Mutating an antibody Fv against a SpoVT-AbrB domain-containing protein

The target is a SpoVT-AbrB domain-containing protein from unclassified Chloroflexota: MTMTRVVQRVSADGLQLPRELIERWGAQEGQEVVIELARSFIYIVPAELDAVEIADRAATCVFDQVGDATAVGQPERVGERWRVPILLSYRSKQLGVLTYSLRGELLPDESDSAQTMRERSREG

The starting binder is an antibody Fv: VH: QVQLQQSGPELVKPGASVKISCKASGYTLTGVQVNWVKQRPGQGLEWIGRIFLSDGKTNYSEKFKGKATLTADKSSSTAYMHLSSLTSVDSAVYFCAREEYNYLSGTFSIYWGQGTSVTVSS VL: DILLTQSPAILSVSPGERVSLSCRASQSIGGSLHWYQQRTNGSPRPLIKYASQSVSGIPSRFSGSGSGTDFTLNINSVESEDIADYFCQQIESLPLTFGAGTKLELK

This is the structural model for those sequences.
């Protein structure tokens, strides 16, 4: 693996990282990071989300993709995942589960699809 | 209690643009979306579109694509609607409606702004 | 687009009467329907959410029923302050749509 080195100048506005460096690192636009100062180093790592922030992302996703008559259940931390039950608002029925990374990325291969949840919302 | 304050009435000429604001006095936990609705005098309600405060995603009624642009400032809990190229048919009262969900309590709430009158006259 | 047809367009009643307002959807929407009250020069006020669920602060004389395509808003004993326009809204699919409304008047 080739190391990437970039020289940057500290300014009155602080230190800005080049967009290309961030893209190679794999961070997405809008993603939050934690910046930690150690003795002679600054660490930049992805921020982990709490249950409230995960629930908010799940709600936004299902209102947009499934329907406004959906509800988000209590997110459950399972290992390095958040699992979020999705419910039908007007009766007792679970439509599916959305799975997120700790950083709040939706994991489609570990989630029920919007199409499947829409189909379940229309069943009987 | 959540209260929505919309910007004041607008009297403008044809071809002008307006930007209407909708400010909430609080931020709730999840699923906050702001919907925009048009009502011409003596007529029903017409959905324009919506914006999610968490990520700025929008959905528009096909009729209002190109007419309305929705934005939000999450830090100030304010949503905006920009209406362009105004004509007489755009004269109406415009409402914002904030919908929010608290996953801990299971409570869904809907709050409406007071409305903003837009009058387009030559 | 899901069309909501409200009937009657105008309903004249005496205080104390029980009234029922109809909203019919052009296709099944399950329970994805809200009811609103709008007084002259006022903002829409939520009355009933998800077809039949109560809204905090709304008098108990208001109730909703129905699912699928046929929905009803009931006012058990009409009071003079209930004179307003009443709208249904579907939230099943985009674009969100409203009925044309029922105007409630006193005789």
């Amino acid at each position: 693996m080739t190391m990437t080195r970039v020289v940057q100048r500290v300014s009155a506005d602080g230190l800005q990282l080049p967009r290309e460096l961030i893209e190679r690192w794999g961070a997405q636009e809008g993603q939050e990071v934690v910046i930690e100062l150690a003795r002679s180093f600054i660490y930049i790592v992805p921020a982990e989300l709490d249950a409230v922030e995960i629930a908010d992302r799940a709600a936004t996703c299902v209102f947009d993709q499934v329907g406004d008559a959906t509800a988000v259940g209590q997110p459950e931390r399972v290992g390095e995942r958040w699992r979020v039950p999705i419910l039908l608002s007007y009766r007792s029925k679970q439509l599916g589960v959305l799975t997120y990374s700790l950083r709040g990325e939706l994991l489609p291969d570990e989630s029920d699809s919007a199409q499947t949840m829409r189909e379940r919302s229309r069943e009987g | 209690q959540v209260q929505l304050q919309q910007s004041g009435p607008e009297l403008v000429k044809p071809g002008a643009s307006v930007k209407i604001s909708c400010k909430a006095s609080g931020y709730t936990l999840t699923g906050v979306q702001v919907n925009w609705v048009k009502q011409r005098p003596g007529q029903g309600l017409e959905w324009i579109g919506r914006i999610f405060l968490s990520d700025g995603k929008t959905n528009y009624s096909e009729k209002f694509k190109g007419k309305a642009t929705l934005t939000a400032d999450k830090s100030s809990s304010t949503a905006y609607m920009h209406l362009s190229s105004l004509t007489s048919v755009d004269s109406a009262v415009y409402f914002c409606a904030r919908e929010e969900y608290n996953y801990l309590s299971g409570t869904f709430s809907i709050y409406w702004g007071q409305g903003t009158s837009v009058t387009v006259s030559s | 687009d899901i069309l909501l047809t409200q009937s009657p367009a105008i309903l004249s009643v005496s205080p104390g009467e029980r009234v029922s307002l109809s909203c019919r959807a052009s296709q099944s929407i399950g329970g994805s329907l809200h009811w609103y009250q709008q007084r002259t020069n006022g903002s829409p006020r939520p009355l009933i959410k998800y077809a039949s669920q109560s809204v905090s602060g709304i008098p108990s004389r208001f109730s909703g029923s129905g699912s699928g395509t046929d929905f009803t808003l009931n006012i058990n004993s009409v009071e003079s302050e209930d004179i307003a326009d009443y709208f249904c809204q579907q939230i099943e699919s985009l674009p969100l749509t409203f009925g044309a409304g029922t105007k409630l008047e006193l005789k």

The site combines a helical stretch of the target, including Val52, Ala55, Asp56, Thr60, Phe63 and Asp64, with the segment from Asp68 to Pro75 and a loop bearing Ser89 and Tyr90. Binder residues are marked VH or VL, and numbering runs sequentially along each chain.

Every structure and change in binding described here is a computed prediction, not a measurement. Each step mutates the reference, the best design so far, which is initially the starting Fv.

1. With VH Tyr103 to Ser and VL Gly31 to Asp, predicted affinity falls sharply. In the reference, VH Tyr103 in CDR-H3 rests against target Val52, Ala55, Gln74 and Pro75, while VL Gly31 only grazes target Tyr90. The variant has no reliable pose. Serine is probably too small to cover the tyrosine's patch, but either mutation could be responsible.

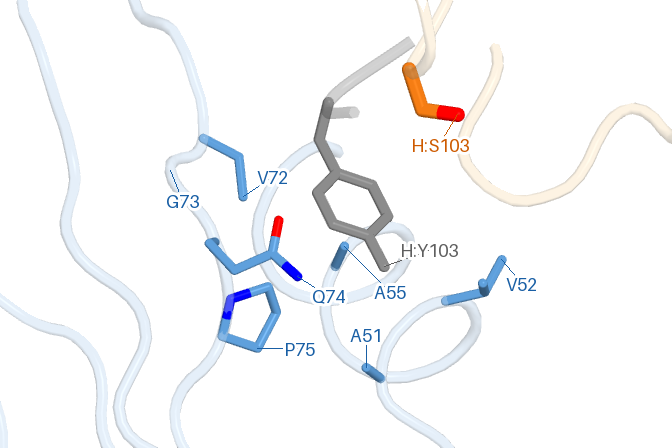
VH Tyr103 to Ser, overlaid on the reference pose, with the old side chain gray, the new one orange, and target residues including Val52, Ala55, Gln74 and Pro75 blue. Only one of the repeated predictions is pictured each time, with dashes for its possible hydrogen bonds; a bond that most other predictions lack is treated as absent in the text.

2. The variant with VH Gln33 to Gly and VH Tyr103 to Phe, modelled with the target, appears to be a weaker binder. VH Gln33 lightly touches target Phe63 and Asp68 in the reference, and the new contacts are uncertain. Phenylalanine keeps the ring but lacks the hydroxyl, while glycine removes a whole side chain. Their effects cannot be separated.

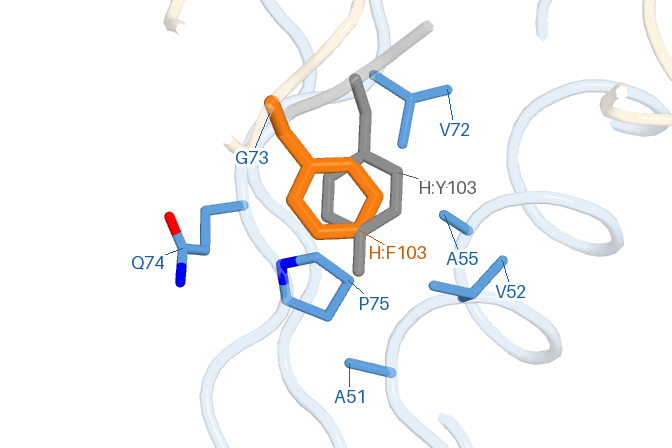
VH Tyr103 to Phe, with target Val52, Ala55, Gln74 and Pro75.

3. For VL Tyr50 to Asn, the computed outcome is strongly negative for binding. This CDR-L2 tyrosine lies against target Ala69, Ser89 and Tyr90, bridging two loops. The variant cannot be placed with confidence, but a short amide seems unlikely to span the same surface as an aromatic ring.

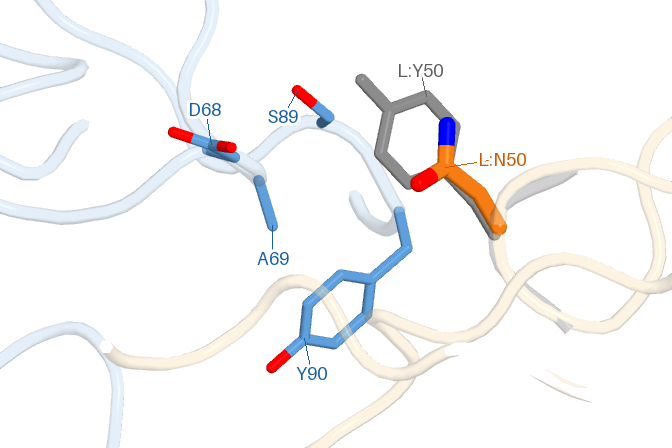
VL Tyr50 to Asn, overlaid on the reference pose, with target Asp68, Ala69, Ser89 and Tyr90.

4. The VH Tyr103 to Gln variant is predicted to perform worse than the reference. No dependable pose shows what replaces the packing on target Val52, Ala55, Gln74 and Pro75. That patch is largely nonpolar, so flexible, polar glutamine is plausibly a poorer match than tyrosine.

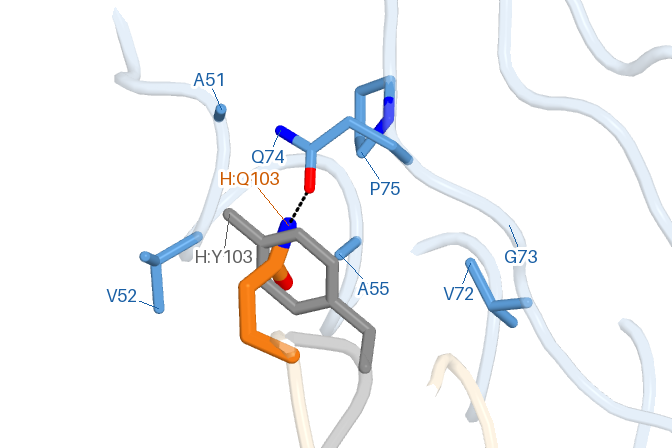
VH Tyr103 to Gln, with target Val52, Ala55, Gln74 and Pro75.

5. With VH Gly31 to Arg and VH Ser54 to Arg, modelled binding strength is far lower than the reference's. Beforehand, the VH Gly31 backbone hydrogen-bonds to target Asp56, and VH Ser54 to target Thr60. The new arrangement is unresolved. Although arginine complements an acidic helix in charge, these positions may lack room for it.

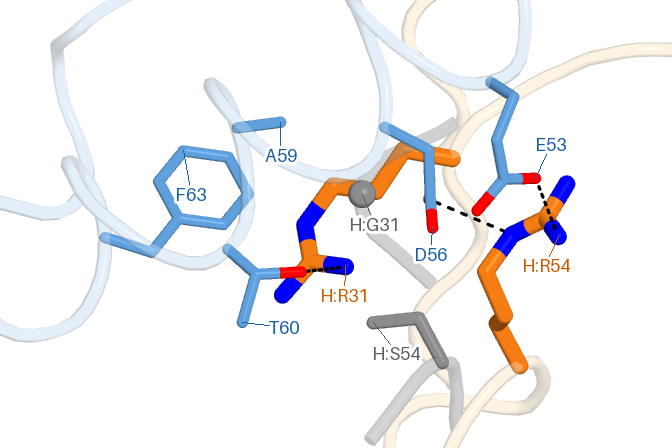
VH Gly31 to Arg and VH Ser54 to Arg, with target Glu53, Asp56, Thr60 and Phe63.

6. Next to the reference, the variant with VH Tyr103 to Phe and VH Phe108 to Asp is expected to bind much worse. VH Tyr103 loses its hydroxyl again, and VH Phe108, which has no steady target contact, becomes charged. Without a trustworthy pose, contacts cannot explain the drop, though another carboxylate may be unwelcome at this acidic site.

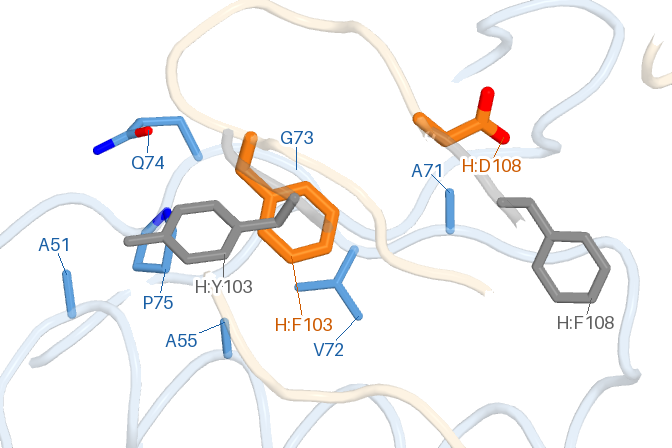
VH Tyr103 to Phe and VH Phe108 to Asp, with target Ala55, Ala71, Val72, Gln74 and Pro75.

7. Under VH Glu99 to Asn, predicted affinity rises sharply. The glutamate holds a negative charge close to target Asp68, whereas neutral asparagine just brushes that residue. Relief of repulsion is the likely cause. Elsewhere, VH Arg50 gains a salt bridge to target Asp64, and VL Tyr50 a hydrogen bond to the backbone of target Asp68. This variant becomes the reference.

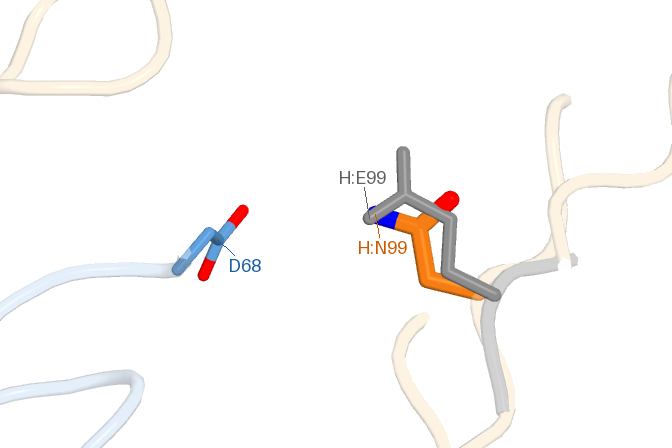
VH Glu99 to Asn, with target Asp68.

8. Modelled in complex, the variant with VH Val32 to Ser and VH Phe108 to Arg appears to be a stronger binder. In the current reference, VH Phe108 packs against target Phe63. Arginine keeps that contact, adds packing on target Asp68 and hydrogen-bonds to its backbone. VH Ser32 grazes target Asp56, where valine made no lasting contact, and VH Asn59 gains a hydrogen bond to target Asp64. Arginine's long stem and positive tip seem suited to a ring beside an acid, but the gain belongs to the pair. Both mutations carry forward.

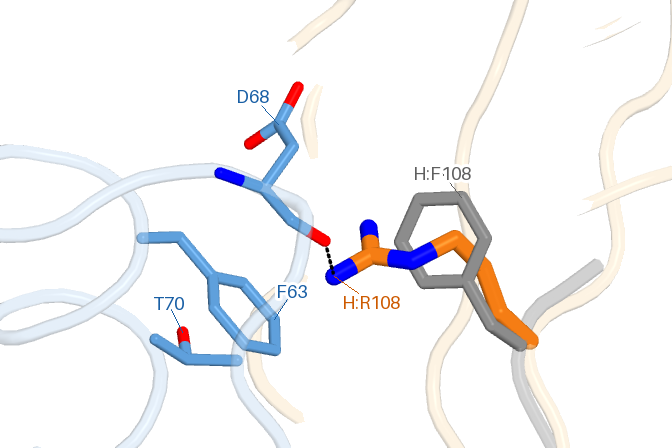
VH Phe108 to Arg, with target Phe63, Asp68 and Thr70.

9. Computed against the reference, VH Asp55 to Asn is positive for binding. Both side chains make only glancing contact with target Thr60, and VH Lys57 loses its packing on target Asp64, so the contacts do not explain the gain. Removing a negative charge near an acidic helix may help at longer range. The mutation joins the reference.

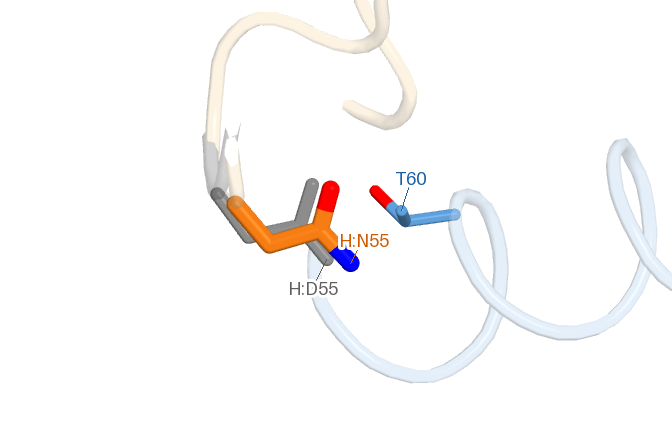
VH Asp55 to Asn, with target Thr60.

10. The variant with VH Gly31 to Asp and VL Gln53 to Leu is predicted to perform far worse than the reference. VH Asp31 keeps the backbone hydrogen bond to target Asp56 and adds a bond to target Thr60, but brings its charge close to Asp56. VL Leu53 loses glutamine's hydrogen bond to the backbone of target Ser89. VH Thr30 also loses its packing, and VH Arg50 its bond to the backbone of target Phe63. Repulsion and these losses apparently outweigh new contacts with target Asp64 and Tyr90.

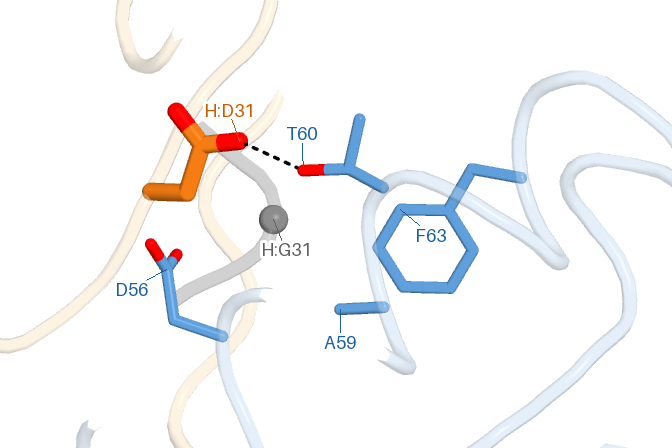
VH Gly31 to Asp, with target Asp56, Ala59, Thr60 and Phe63.

11. With VH Thr30 to Phe and VH Gly31 to Val, modelled binding strength is much lower. VH Thr30 lies against target Ala55 and Asp56, but phenylalanine finds no stable contact. VH Val31 trades the backbone hydrogen bond for packing on target Asp56, Ala59 and Phe63, and VH Leu104 comes off target Gln74. Added bulk seems a poor substitute for the original fit of CDR-H1.

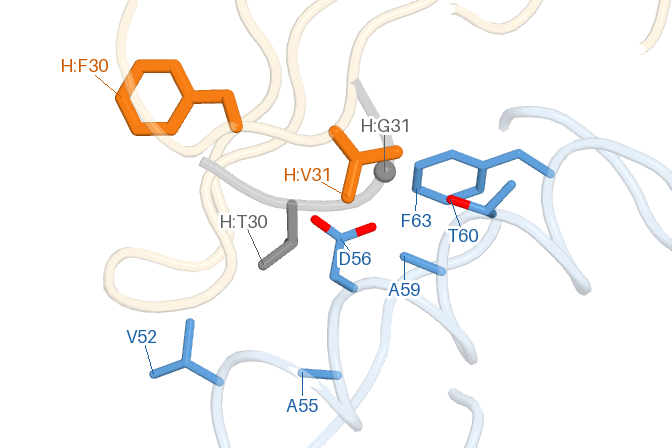
VH Thr30 to Phe and VH Gly31 to Val, with target Ala55, Asp56, Ala59 and Phe63.

12. Next to the reference, the variant with VH Gly31 to Ser and VH Ser54 to Asn is expected to bind far worse. Locally it looks richer: VH Ser31 keeps the backbone bond to target Asp56 and packs there, while VH Asn54 hydrogen-bonds to target Asp56 as well as Thr60. However, VH Thr30 loses its packing on target Ala55 and Asp56, as does VH Leu104 on target Gln74. The larger residues may gain contacts by displacing others.

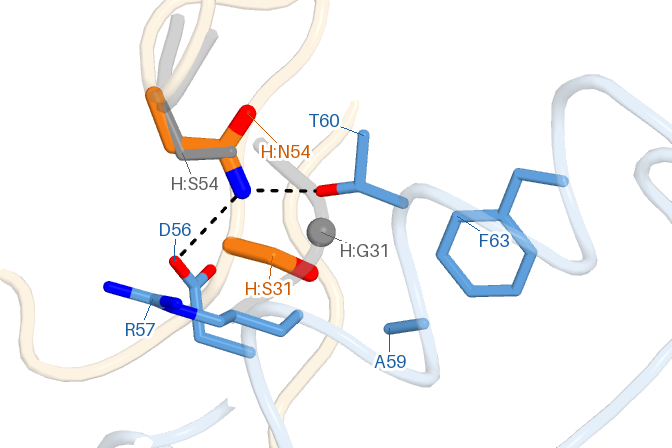
VH Gly31 to Ser and VH Ser54 to Asn, with target Asp56, Arg57, Thr60 and Phe63.

13. Under VH Tyr103 to Leu, predicted affinity declines. Leucine still meets target Ala55 and Gln74 and picks up Val72, but gives up Val52 and Pro75. VH Leu104 also loses its packing on target Gln74. Taken with the glutamine result, this suggests that tyrosine's shape and reach matter beyond simple hydrophobicity.

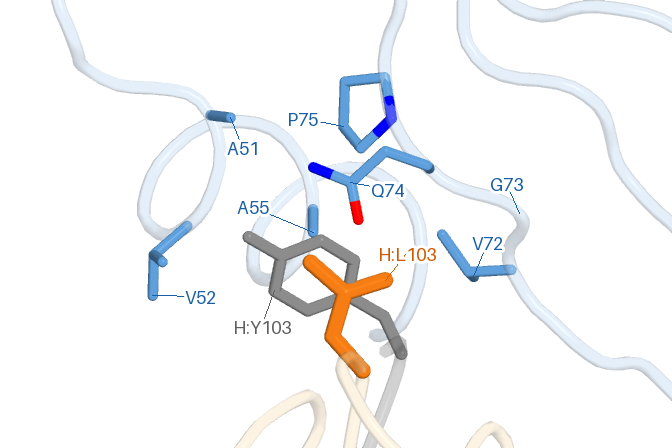
VH Tyr103 to Leu, with target Val52, Ala55, Val72, Gln74 and Pro75.

14. The variant with VH Asn102 to Asp and VH Leu104 to Arg is modelled as binding about as well as the reference. VH position 102 has no steady target contact in either form. VH Arg104 exchanges packing on target Gln74 for a light touch on Val52, while VH Tyr103 gains packing on target Val72. These positions seem tolerant, unless the effects cancel. The reference stays unchanged.

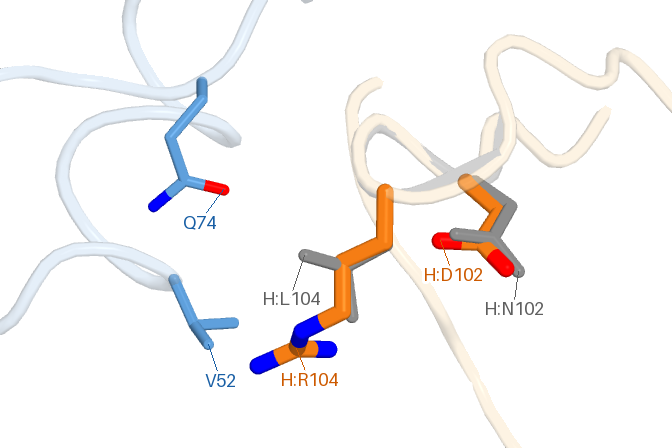
VH Asn102 to Asp and VH Leu104 to Arg, with target Val52 and Gln74.

15. For VL Ser32 to Tyr, the computed outcome is strongly negative for binding. The serine only skims target Ala69 and Tyr90, and the variant yields no convincing pose. A light contact need not mean spare room, and the large ring may crowd the interface.

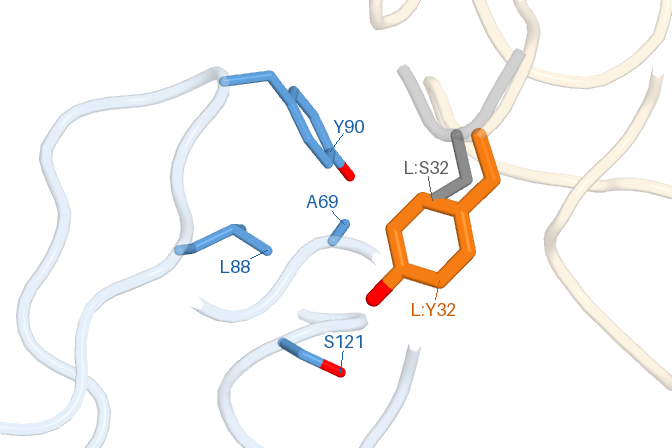
VL Ser32 to Tyr, with target Ala69, Leu88, Tyr90 and Ser121.

16. The VH Thr30 to Asp variant is predicted to perform worse than the reference. Threonine's packing on target Ala55 and Asp56 gives way to a backbone hydrogen bond to Asp56, with the two carboxylates close together. VH Leu104 again loses its packing on target Gln74. Repulsion and lost packing probably cost more than the bond returns.

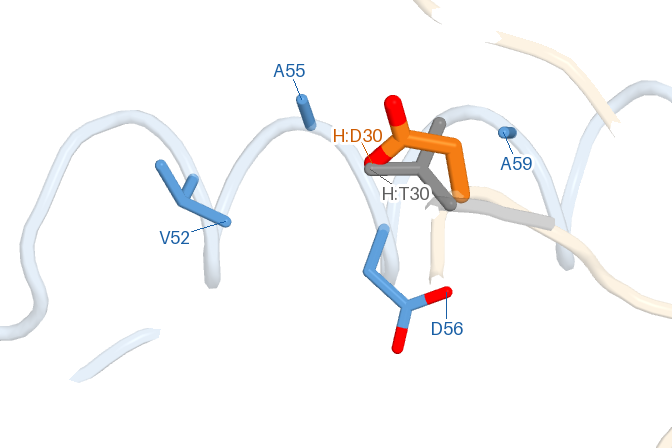
VH Thr30 to Asp, with target Val52, Ala55, Asp56 and Ala59.

The best design is the reference established in step 9: VH: QVQLQQSGPELVKPGASVKISCKASGYTLTGSQVNWVKQRPGQGLEWIGRIFLSNGKTNYSEKFKGKATLTADKSSSTAYMHLSSLTSVDSAVYFCARNEYNYLSGTRSIYWGQGTSVTVSS VL: DILLTQSPAILSVSPGERVSLSCRASQSIGGSLHWYQQRTNGSPRPLIKYASQSVSGIPSRFSGSGSGTDFTLNINSVESEDIADYFCQQIESLPLTFGAGTKLELK

It carries four mutations, all in VH: Val32 to Ser, Asp55 to Asn, Glu99 to Asn and Phe108 to Arg. It is predicted to bind far better than the starting Fv, and its interface is modelled with confidence.

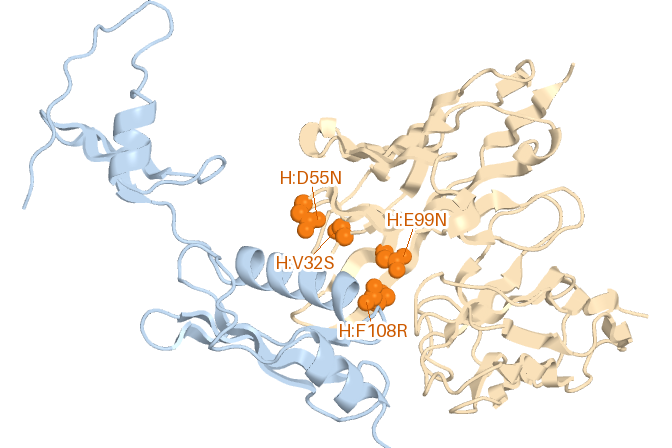
The final complex, with the target pale blue, the binder pale orange, and side chains that differ from the start as orange spheres.

Above all, the predictions favor a binder that complements the target's acidic residues. Around target Asp68, that means neutral Asn at VH 99, a hydrogen bond from VH Gln33, and salt bridges from VH Arg50 and Arg108, the latter tested only together with VH Ser32. Along the helix, neutral Asn is preferred at VH 55, and VH Lys57 pairs with target Asp64.

They also favor keeping the aromatic packing. VH Tyr103 and VL Tyr50 both outperform their single replacements. VH Phe52 and Tyr101 against target Phe63, VL Ile91 against target Asp68 and Ala69, and the salt bridge from VL Glu92 to target Arg122 also belong to the modelled interface, though none is tested by mutation.

Finally, the predictions favor small residues at VH Thr30, Gly31 and Ser54 and at VL Ser32, and a hydrogen-bonding glutamine at VL 53, although the evidence for VH 31, VH 54 and VL 53 comes only from paired mutations. They disfavor negative charge beside target Asp56 or Asp68, extra bulk at the small positions, and new contacts made at the expense of existing packing.